A nanobody against a putative Se/S carrier protein-like domain

The binder covers a patch of strands and loops formed by the two ends of the target chain and a short segment from its middle. This surface offers hydrophobic side chains, several charged ones, and strand backbone available for hydrogen bonding. The target is a putative Se/S carrier protein-like domain-containing protein from the Terrabacteria group, possibly a single domain of it, and the binder is a 121-residue nanobody.

Target sequence: MREKTLQCILSFHNTVDALQMEKLGKEKDLSGRLIPLPSVISAGCGLAWSTALENKESTLAACKEAGLEPSAVHEILF

Starting binder: QVQLQESGGGLVQPGGSLRLSCAASGFTVSDNTMSWVRQAPGEGREWVSTIEEDDGETYYADSVEGRFTIARDNVKNTLYLLMDSLKSDDTAVYYCARTQSYGGIFLILYWGQGTQVTVSS

Folding the sequences together gives this model.
């Protein structure tokens, strides 16, 4: 695919946290979705949250408010 | 220490040309997949072009294909974006990025500081 978009990917320490992220996304109506962790990212469990890069700060703010800590935050061209 | 520093931006009239430079230190440009990304005022960041590590295969967003050329100079360890036939829609801050490629996905490892390109008559 020639056309690429910028995405913010949150990885998590474990599957419980990843599922909590999905629940948080529904509760707060956050833009994004749970995806299989992209292979280029070597850390975290096998699930990640993907959202457009411009949503990075609002997504991280929602996580902080809910006490949910991603293991890392990544930026990719997908 | 890895650093990327863009330069060459400026004010140019529609139809004009610019060459952006991205001087890299701390790694070898040709050993890495490198990308240009831009951000227009009030917009999200938009992918512009990528050059793959080693063999140097290039890719362009539809909006710039045929007008922009990504290139690298291994002696100067510098990435370039040659921009021709510039339009007002090309006005943006242009960032270079060091990326890691896997299966058509490019992980952004480092962003540059950005250089402003303004296309205005």
């Amino acid at each position: 695919m020639r056309e690429k978009t910028l995405q913010c990917i949150l990885s998590f320490h474990n599957t419980v946290d990843a599922l909590q992220m999905e629940k948080l996304g529904k509760e707060k109506d956050l833009s994004g979705r749970l995806i299989p962790l992209p292979s280029v990212i070597s850390a975290g469990c096998g699930l990640a949250w993907s959202t457009a890069l411009e949503n990075k700060e609002s997504t991280l703010a929602a996580c902080k408010e809910a006490g949910l800590e991603p293991s890392a935050v990544h930026e990719i061209l997908f | 220490q890895v650093q990327l520093q863009e330069s060459g931006g400026g004010l140019v009239q529609p139809g004009g040309s610019l060459r952006l430079s991205c001087a890299a230190s701390g790694f070898t440009v040709s050993d890495n997949t490198m990308s240009w990304v831009r951000q227009a005022p009030g917009e999200g960041r938009e992918w512009v072009s990528t050059i793959e590590e080693d063999d140097g295969e290039t890719y362009y967003a539809d909006s710039v294909e045929g007008r922009f050329t990504i290139a690298r100079d291994n002696v100067k360890n510098t990435l370039y974006l040659l921009m021709d036939s510039l339009k007002s829609d090309d006005t943006a801050v242009y960032y270079c990025a060091r990326t890691q490629s896997y299966g058509g996905i490019f992980l952004i490892l480092y962003w540059g500081q950005g250089t402003q390109v303004t296309v205005s008559s």

All structures and changes in binding described here come from computation, with nothing measured at the bench. Numbering runs sequentially along each chain and follows no antibody scheme. Residues belong to the binder unless marked as the target's.

At the start, much of the contact comes from CDR3, the nanobody's third binding loop. F106 and I108 form backbone hydrogen bonds with target L77 and E75, respectively, while framework residues V37, W47 and W111 lie against the beginning of the target chain. Each mutant is built on, and compared with, the best design so far, called the current lead.

1. Would T28S, S101A and I108V together disrupt binding to the target? Result: Yes, predicted binding is severely disrupted, and the starting design remains the current lead. T28 and S101 have no consistent contact with the target, whereas I108 rests against target L6, E75 and L77. The mutant cannot be placed reliably on the target. Valine may leave a gap at position 108, though the three swaps are not tested separately.

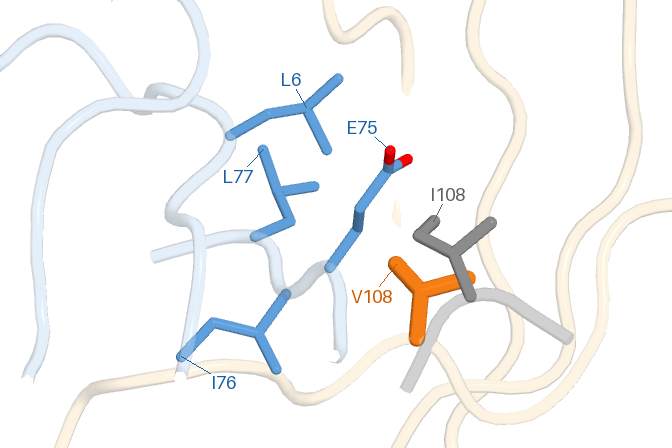
I108V beside target L6, E75, I76 and L77, with the old side chain in gray, the new one in orange and target residues in blue. These views use one predicted model apiece and draw its polar contacts as dashes; only those that persist from model to model count as bonds in the text.

2. Does Q100R weaken or strengthen binding? Result: It strengthens predicted binding and is carried forward. Q100 only grazes target V40, while R100 settles against it. Arginine has a long hydrocarbon stem beneath its charged tip, and the extra reach probably helps it cover this hydrophobic loop residue.

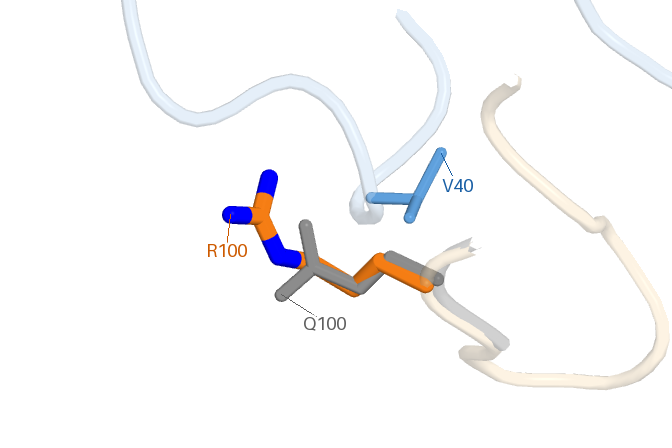
Q100R beside target V40.

3. Does the F106I mutant show enhanced affinity over the current lead? Result: No, predicted affinity is greatly diminished, so F106 stays. Its ring lies against target K4 and L77, and with isoleucine there is no trustworthy model of the complex. Hydrophobicity alone seems insufficient here: a short, branched side chain may be unable to span the lysine stem and the leucine as a flat ring does.

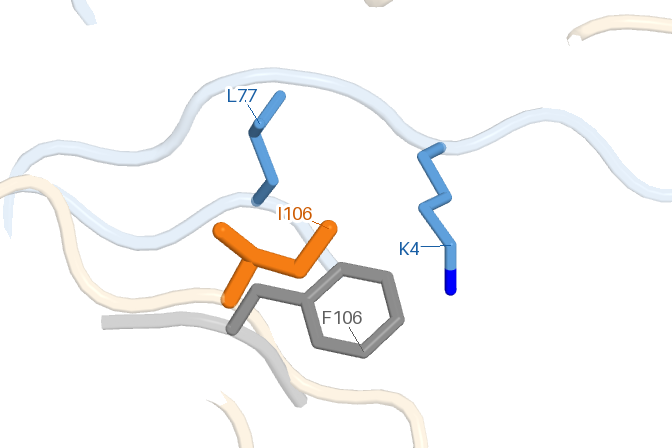
F106I with target K4 and L77.

4. Is the mutant carrying G104L, F106W and I108P worse at binding than the current lead? Result: Yes, it is predicted to be far worse and is dropped. In the current lead, the backbones of G104, F106 and I108 hydrogen-bond to target K4, L77 and E75; the mutant has no dependable bound arrangement. Proline lacks a backbone NH, leucine is less flexible than glycine, and tryptophan adds bulk, so any of them could upset this pairing.

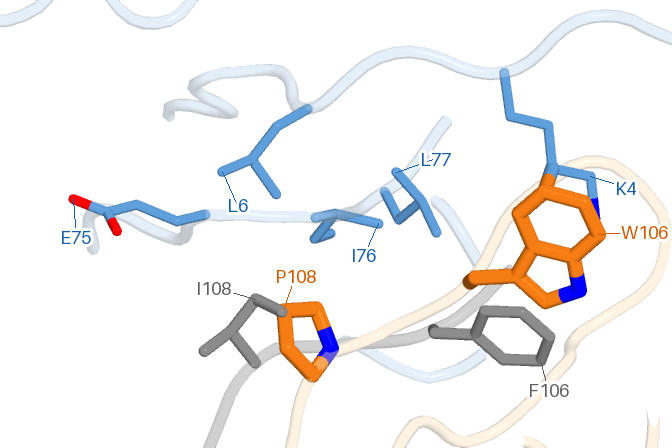
F106W and I108P with target K4, L6, E75, I76 and L77.

5. What effect do S35Y, I105M and I108H have on affinity? Result: Computed affinity decreases sharply, and the current lead stands. Beforehand, S35 brushes target L77, I105 meets target I76 and F78, and I108 sits by target L6, E75 and L77. The new contacts are uncertain. A large tyrosine or a polar histidine might fit poorly near those leucines, but no single swap can be blamed.

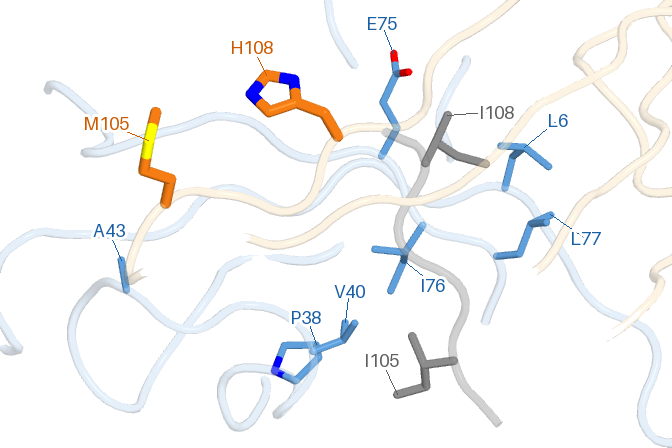
I108H and I105M, overlaid on the earlier design, with target L6, P38, V40 and E75 to L77.

6. What is the verdict on R100W with F106M? Result: Highly detrimental to predicted binding, so neither is kept. R100 covers target V40 and F106 covers target K4 and L77, and with both replaced no convincing complex emerges. Flexible methionine may be a poor substitute for the ring, or tryptophan may be awkward beside the target loop.

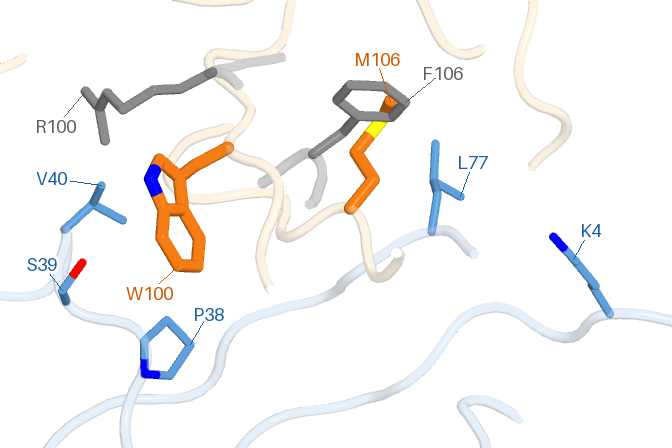
F106M and R100W with target K4, P38, S39, V40 and L77.

7. Would I105W with I108Y disrupt binding? Result: Yes, modelled binding suffers badly, and both isoleucines stay. I105 contacts target I76 and F78, while I108 contacts target L6, E75 and L77. Where the aromatic replacements would sit is unresolved. One or both may be too bulky to let CDR3 lie close along the target strand.

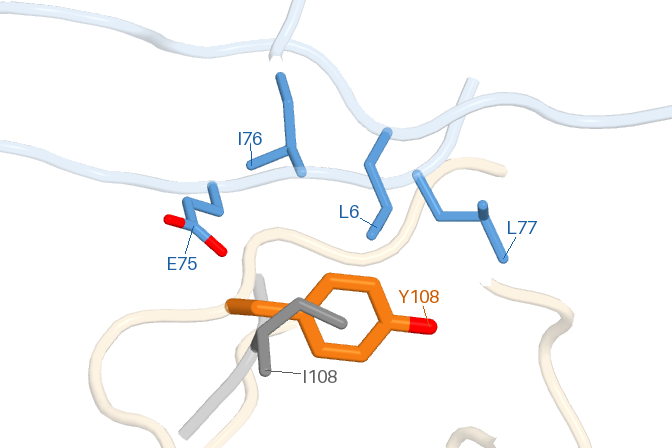
I108Y with target L6, E75, I76 and L77.

8. Do L107I and I108L weaken or strengthen binding? Result: They greatly weaken predicted binding and are discarded. L107 normally touches target V40 and I76, next to I108 on the target strand, but the mutant finds no well-defined position. Leucine and isoleucine have the same size and differ in where they branch, which suggests that exact shape matters at one or both sites.

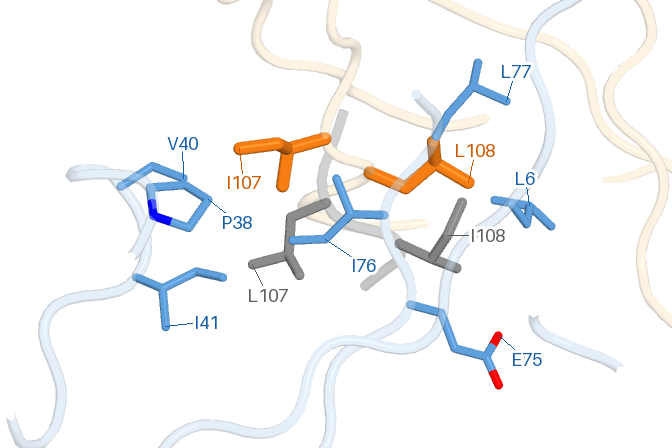
L107I and I108L with target L6, V40 and E75 to L77.

9. Does the mutant with Y102N and F106Y show enhanced affinity over the current lead? Result: Yes, predicted affinity is enhanced, and both swaps are carried forward. Y102 leans on target S39 and V40; the smaller N102 still meets the valine and forms a hydrogen bond to the serine. Y106 preserves the ring's contacts with target K4 and L77, along with the backbone bond. The new polar contact is a plausible source of the gain, although either swap could contribute.

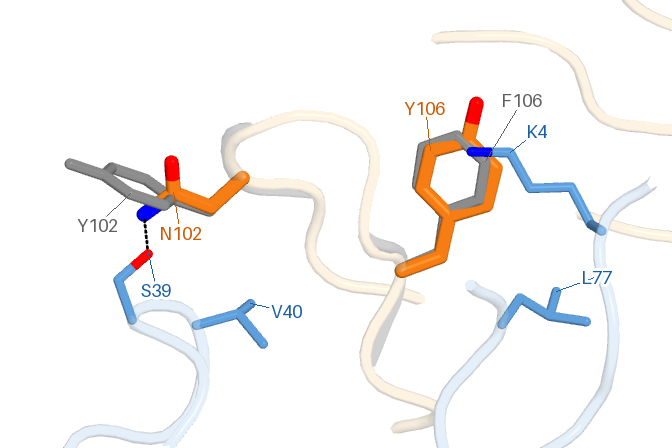
F106Y and Y102N with target K4, S39, V40 and L77.

10. Is the mutant with R100V and L107I worse at binding than the current lead? Result: Yes, it is computed to be much worse and is set aside. In the current lead, R100 both covers target V40 and hydrogen-bonds to its backbone. V100 makes no lasting contact, and the bond from N102 to target S39 also disappears. I107 touches target V40 and I76, so a looser hold on the loop is the more visible explanation, though neither swap is isolated.

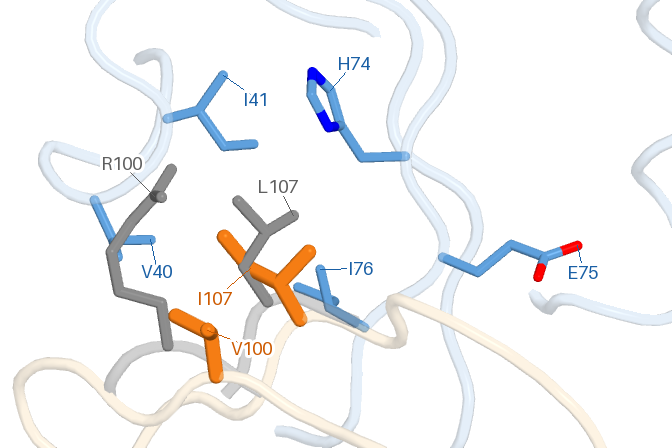
L107I and R100V with target V40, I41 and H74 to I76.

11. How does Y106R affect affinity? Result: Predicted affinity decreases steeply, so Y106 stays. Tyrosine lies across target K4 and L77, whereas the arginine mutant cannot be positioned with confidence. The swap removes the ring and would bring a positive charge near the target's lysine, both likely drawbacks.

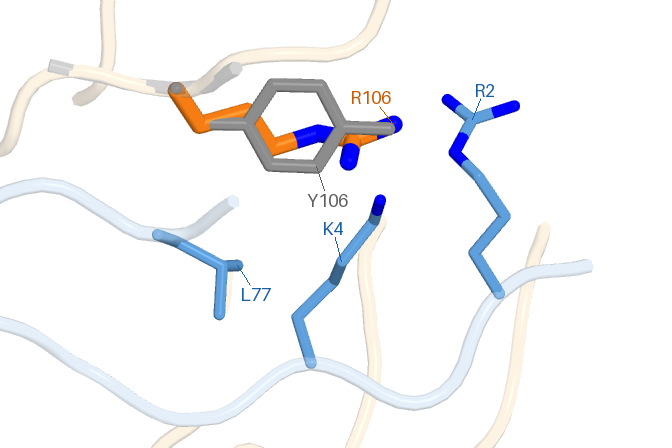
Y106R with target R2, K4 and L77.

12. What is the verdict on R100L? Result: Detrimental to predicted binding, and R100 is retained. Leucine still rests on target V40, but its side chain cannot hydrogen-bond to that residue's backbone, and N102 loses its bond to target S39. Arginine's polar tip therefore appears to add something that hydrophobic contact alone does not supply.

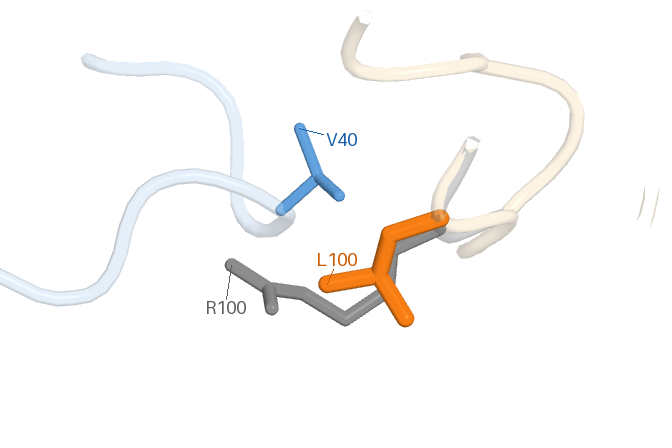
R100L beside target V40.

13. Would I105E with Y106F disrupt binding? Result: Yes, predicted binding is heavily disrupted, and the current lead is unchanged. I105 sits among target V40, I76 and F78, and Y106 against target K4 and L77; the mutant yields no reliable complex. Phenylalanine serves at position 106 in earlier leads, so suspicion falls on placing a charged glutamate in a hydrophobic patch, though that swap is not tested alone.

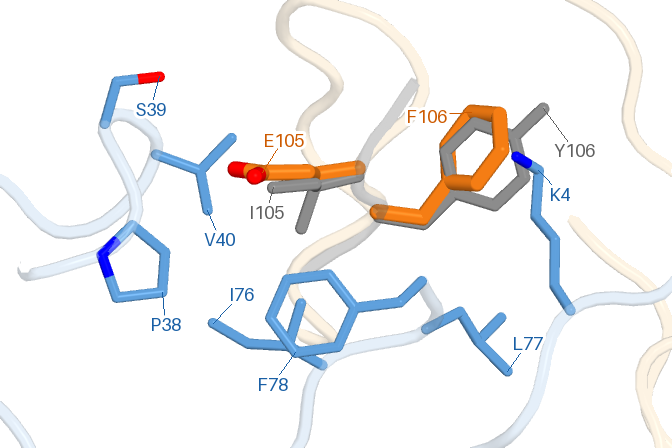
I105E and Y106F with target K4, V40 and I76 to F78.

14. Do R100F, Y106H and L107I weaken or strengthen binding? Result: They weaken modelled binding by a wide margin, and none is kept. R100 and L107 both meet target V40, and Y106 meets target K4 and L77, but their replacements cannot be located dependably. Phenylalanine lacks arginine's hydrogen-bonding tip, histidine is smaller and more polar than tyrosine, and isoleucine shifts a branch. Each could play a part.

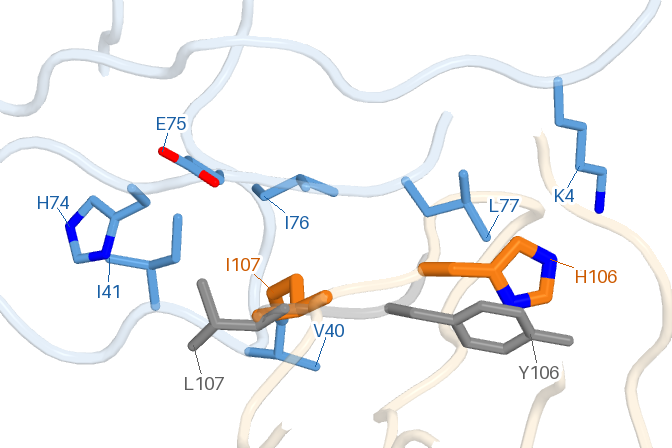
Y106H and L107I with target K4, V40 and H74 to L77.

15. Does the Y106A mutant show enhanced affinity over the current lead? Result: No, expected affinity is greatly diminished, and tyrosine stays. A106 keeps the backbone hydrogen bond with target L77 but loses the side-chain packing against target K4 and L77. G104 also loses its bond to target K4, and N102 its packing against target V40. Backbone pairing seems insufficient without the ring, which may also steady the rest of CDR3.

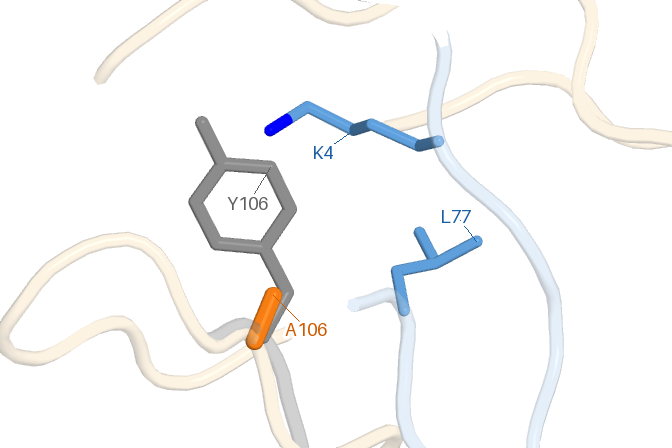
Y106A with target K4 and L77.

16. Is the mutant with R100L and N102S worse at binding than the current lead? Result: Yes, it is predicted to be worse and is not adopted. Both new side chains touch target V40, but the hydrogen bonds to that residue's backbone and to target S39 are gone. A new contact between L107 and target H74 apparently fails to compensate. The outcome resembles that of R100L alone, so N102S offers no evident rescue.

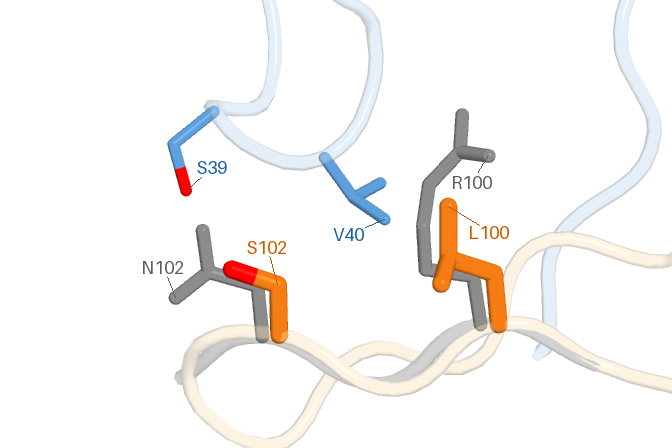
N102S and R100L with target S39 and V40.

17. What effect do E57D, N102G and I105M have on affinity? Result: Predicted affinity increases, and all three swaps enter the current lead. Position 57 has no consistent target contact before or after. G102 gives up the hydrogen bond to target S39 and only skims the loop. M105 keeps target I76 and F78 while trading target V40 for P38, perhaps because its unbranched chain reaches farther. Elsewhere, R45 replaces V37 against target L6, L107 gains target H74, and D62 loses its backbone bond to target E3. With gains and losses mixed, the contacts do not single out a cause.

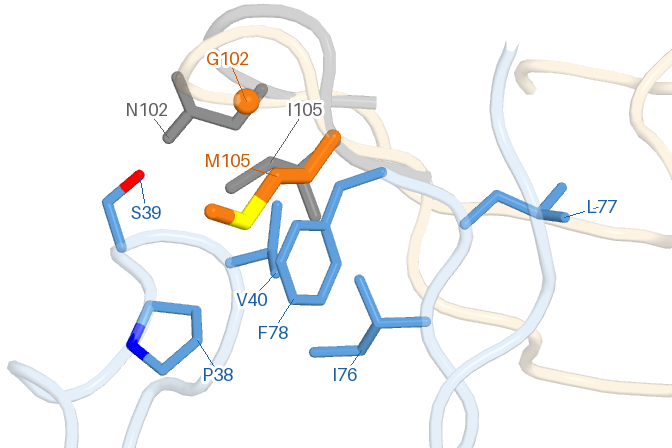
I105M and N102G with target P38 to V40 and I76 to F78.

18. What is the verdict on R100Y with G103L? Result: Strongly detrimental to computed binding, so both are rejected. In the current lead, R100 hydrogen-bonds to the backbone of target V40, and G103 lightly touches target S39. The mutant has no credible placement. Tyrosine may fail to reproduce arginine's bond, or leucine may crowd a spot that suits glycine.

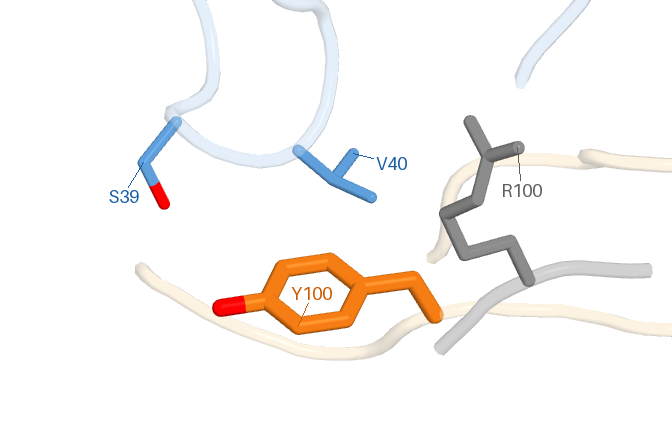
R100Y with target S39 and V40.

The best design overall is mutant 17, which differs from the start by E57D, Q100R, Y102G, I105M and F106Y. It is predicted to bind far better than the starting nanobody, and its interface is modelled with confidence.

Final binder: QVQLQESGGGLVQPGGSLRLSCAASGFTVSDNTMSWVRQAPGEGREWVSTIEEDDGDTYYADSVEGRFTIARDNVKNTLYLLMDSLKSDDTAVYYCARTRSGGGMYLILYWGQGTQVTVSS

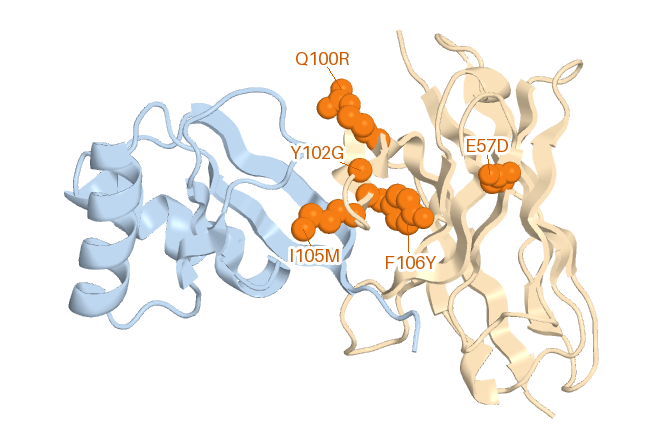
The whole final complex, with the target in pale blue, the binder in pale orange and the side chains that differ from the start as orange spheres.

For this target, the predictions favor a CDR3 that pairs with the last strand, bonding through the backbone at positions 106 and 108 to target L77 and E75. The clearest side-chain preference is for tyrosine or phenylalanine at 106, over target K4 and L77; isoleucine, arginine and alanine are each very costly there. Arginine is favored at 100, where it reaches the backbone of target V40. Evidence from combined swaps supports methionine or isoleucine at 105, leucine at 107 and isoleucine at 108. Position 102 is more permissive, holding tyrosine, asparagine and glycine in successive leads.

The framework completes the modelled interface, although these positions are not varied. R45, W47 and D62 form backbone bonds with target L6, K4 and R2, respectively, and D62 and E65 form salt bridges with target R2. V37 meets target L77, while W111 contacts target L6 and E75.

The predictions argue against losing the ring at 106 or the hydrogen-bonding reach at 100. More tentatively, since these swaps come only in combination, they favor avoiding negative charge or a large ring at 105, leucine in place of G103 or G104, and even small changes of shape at 107 and 108.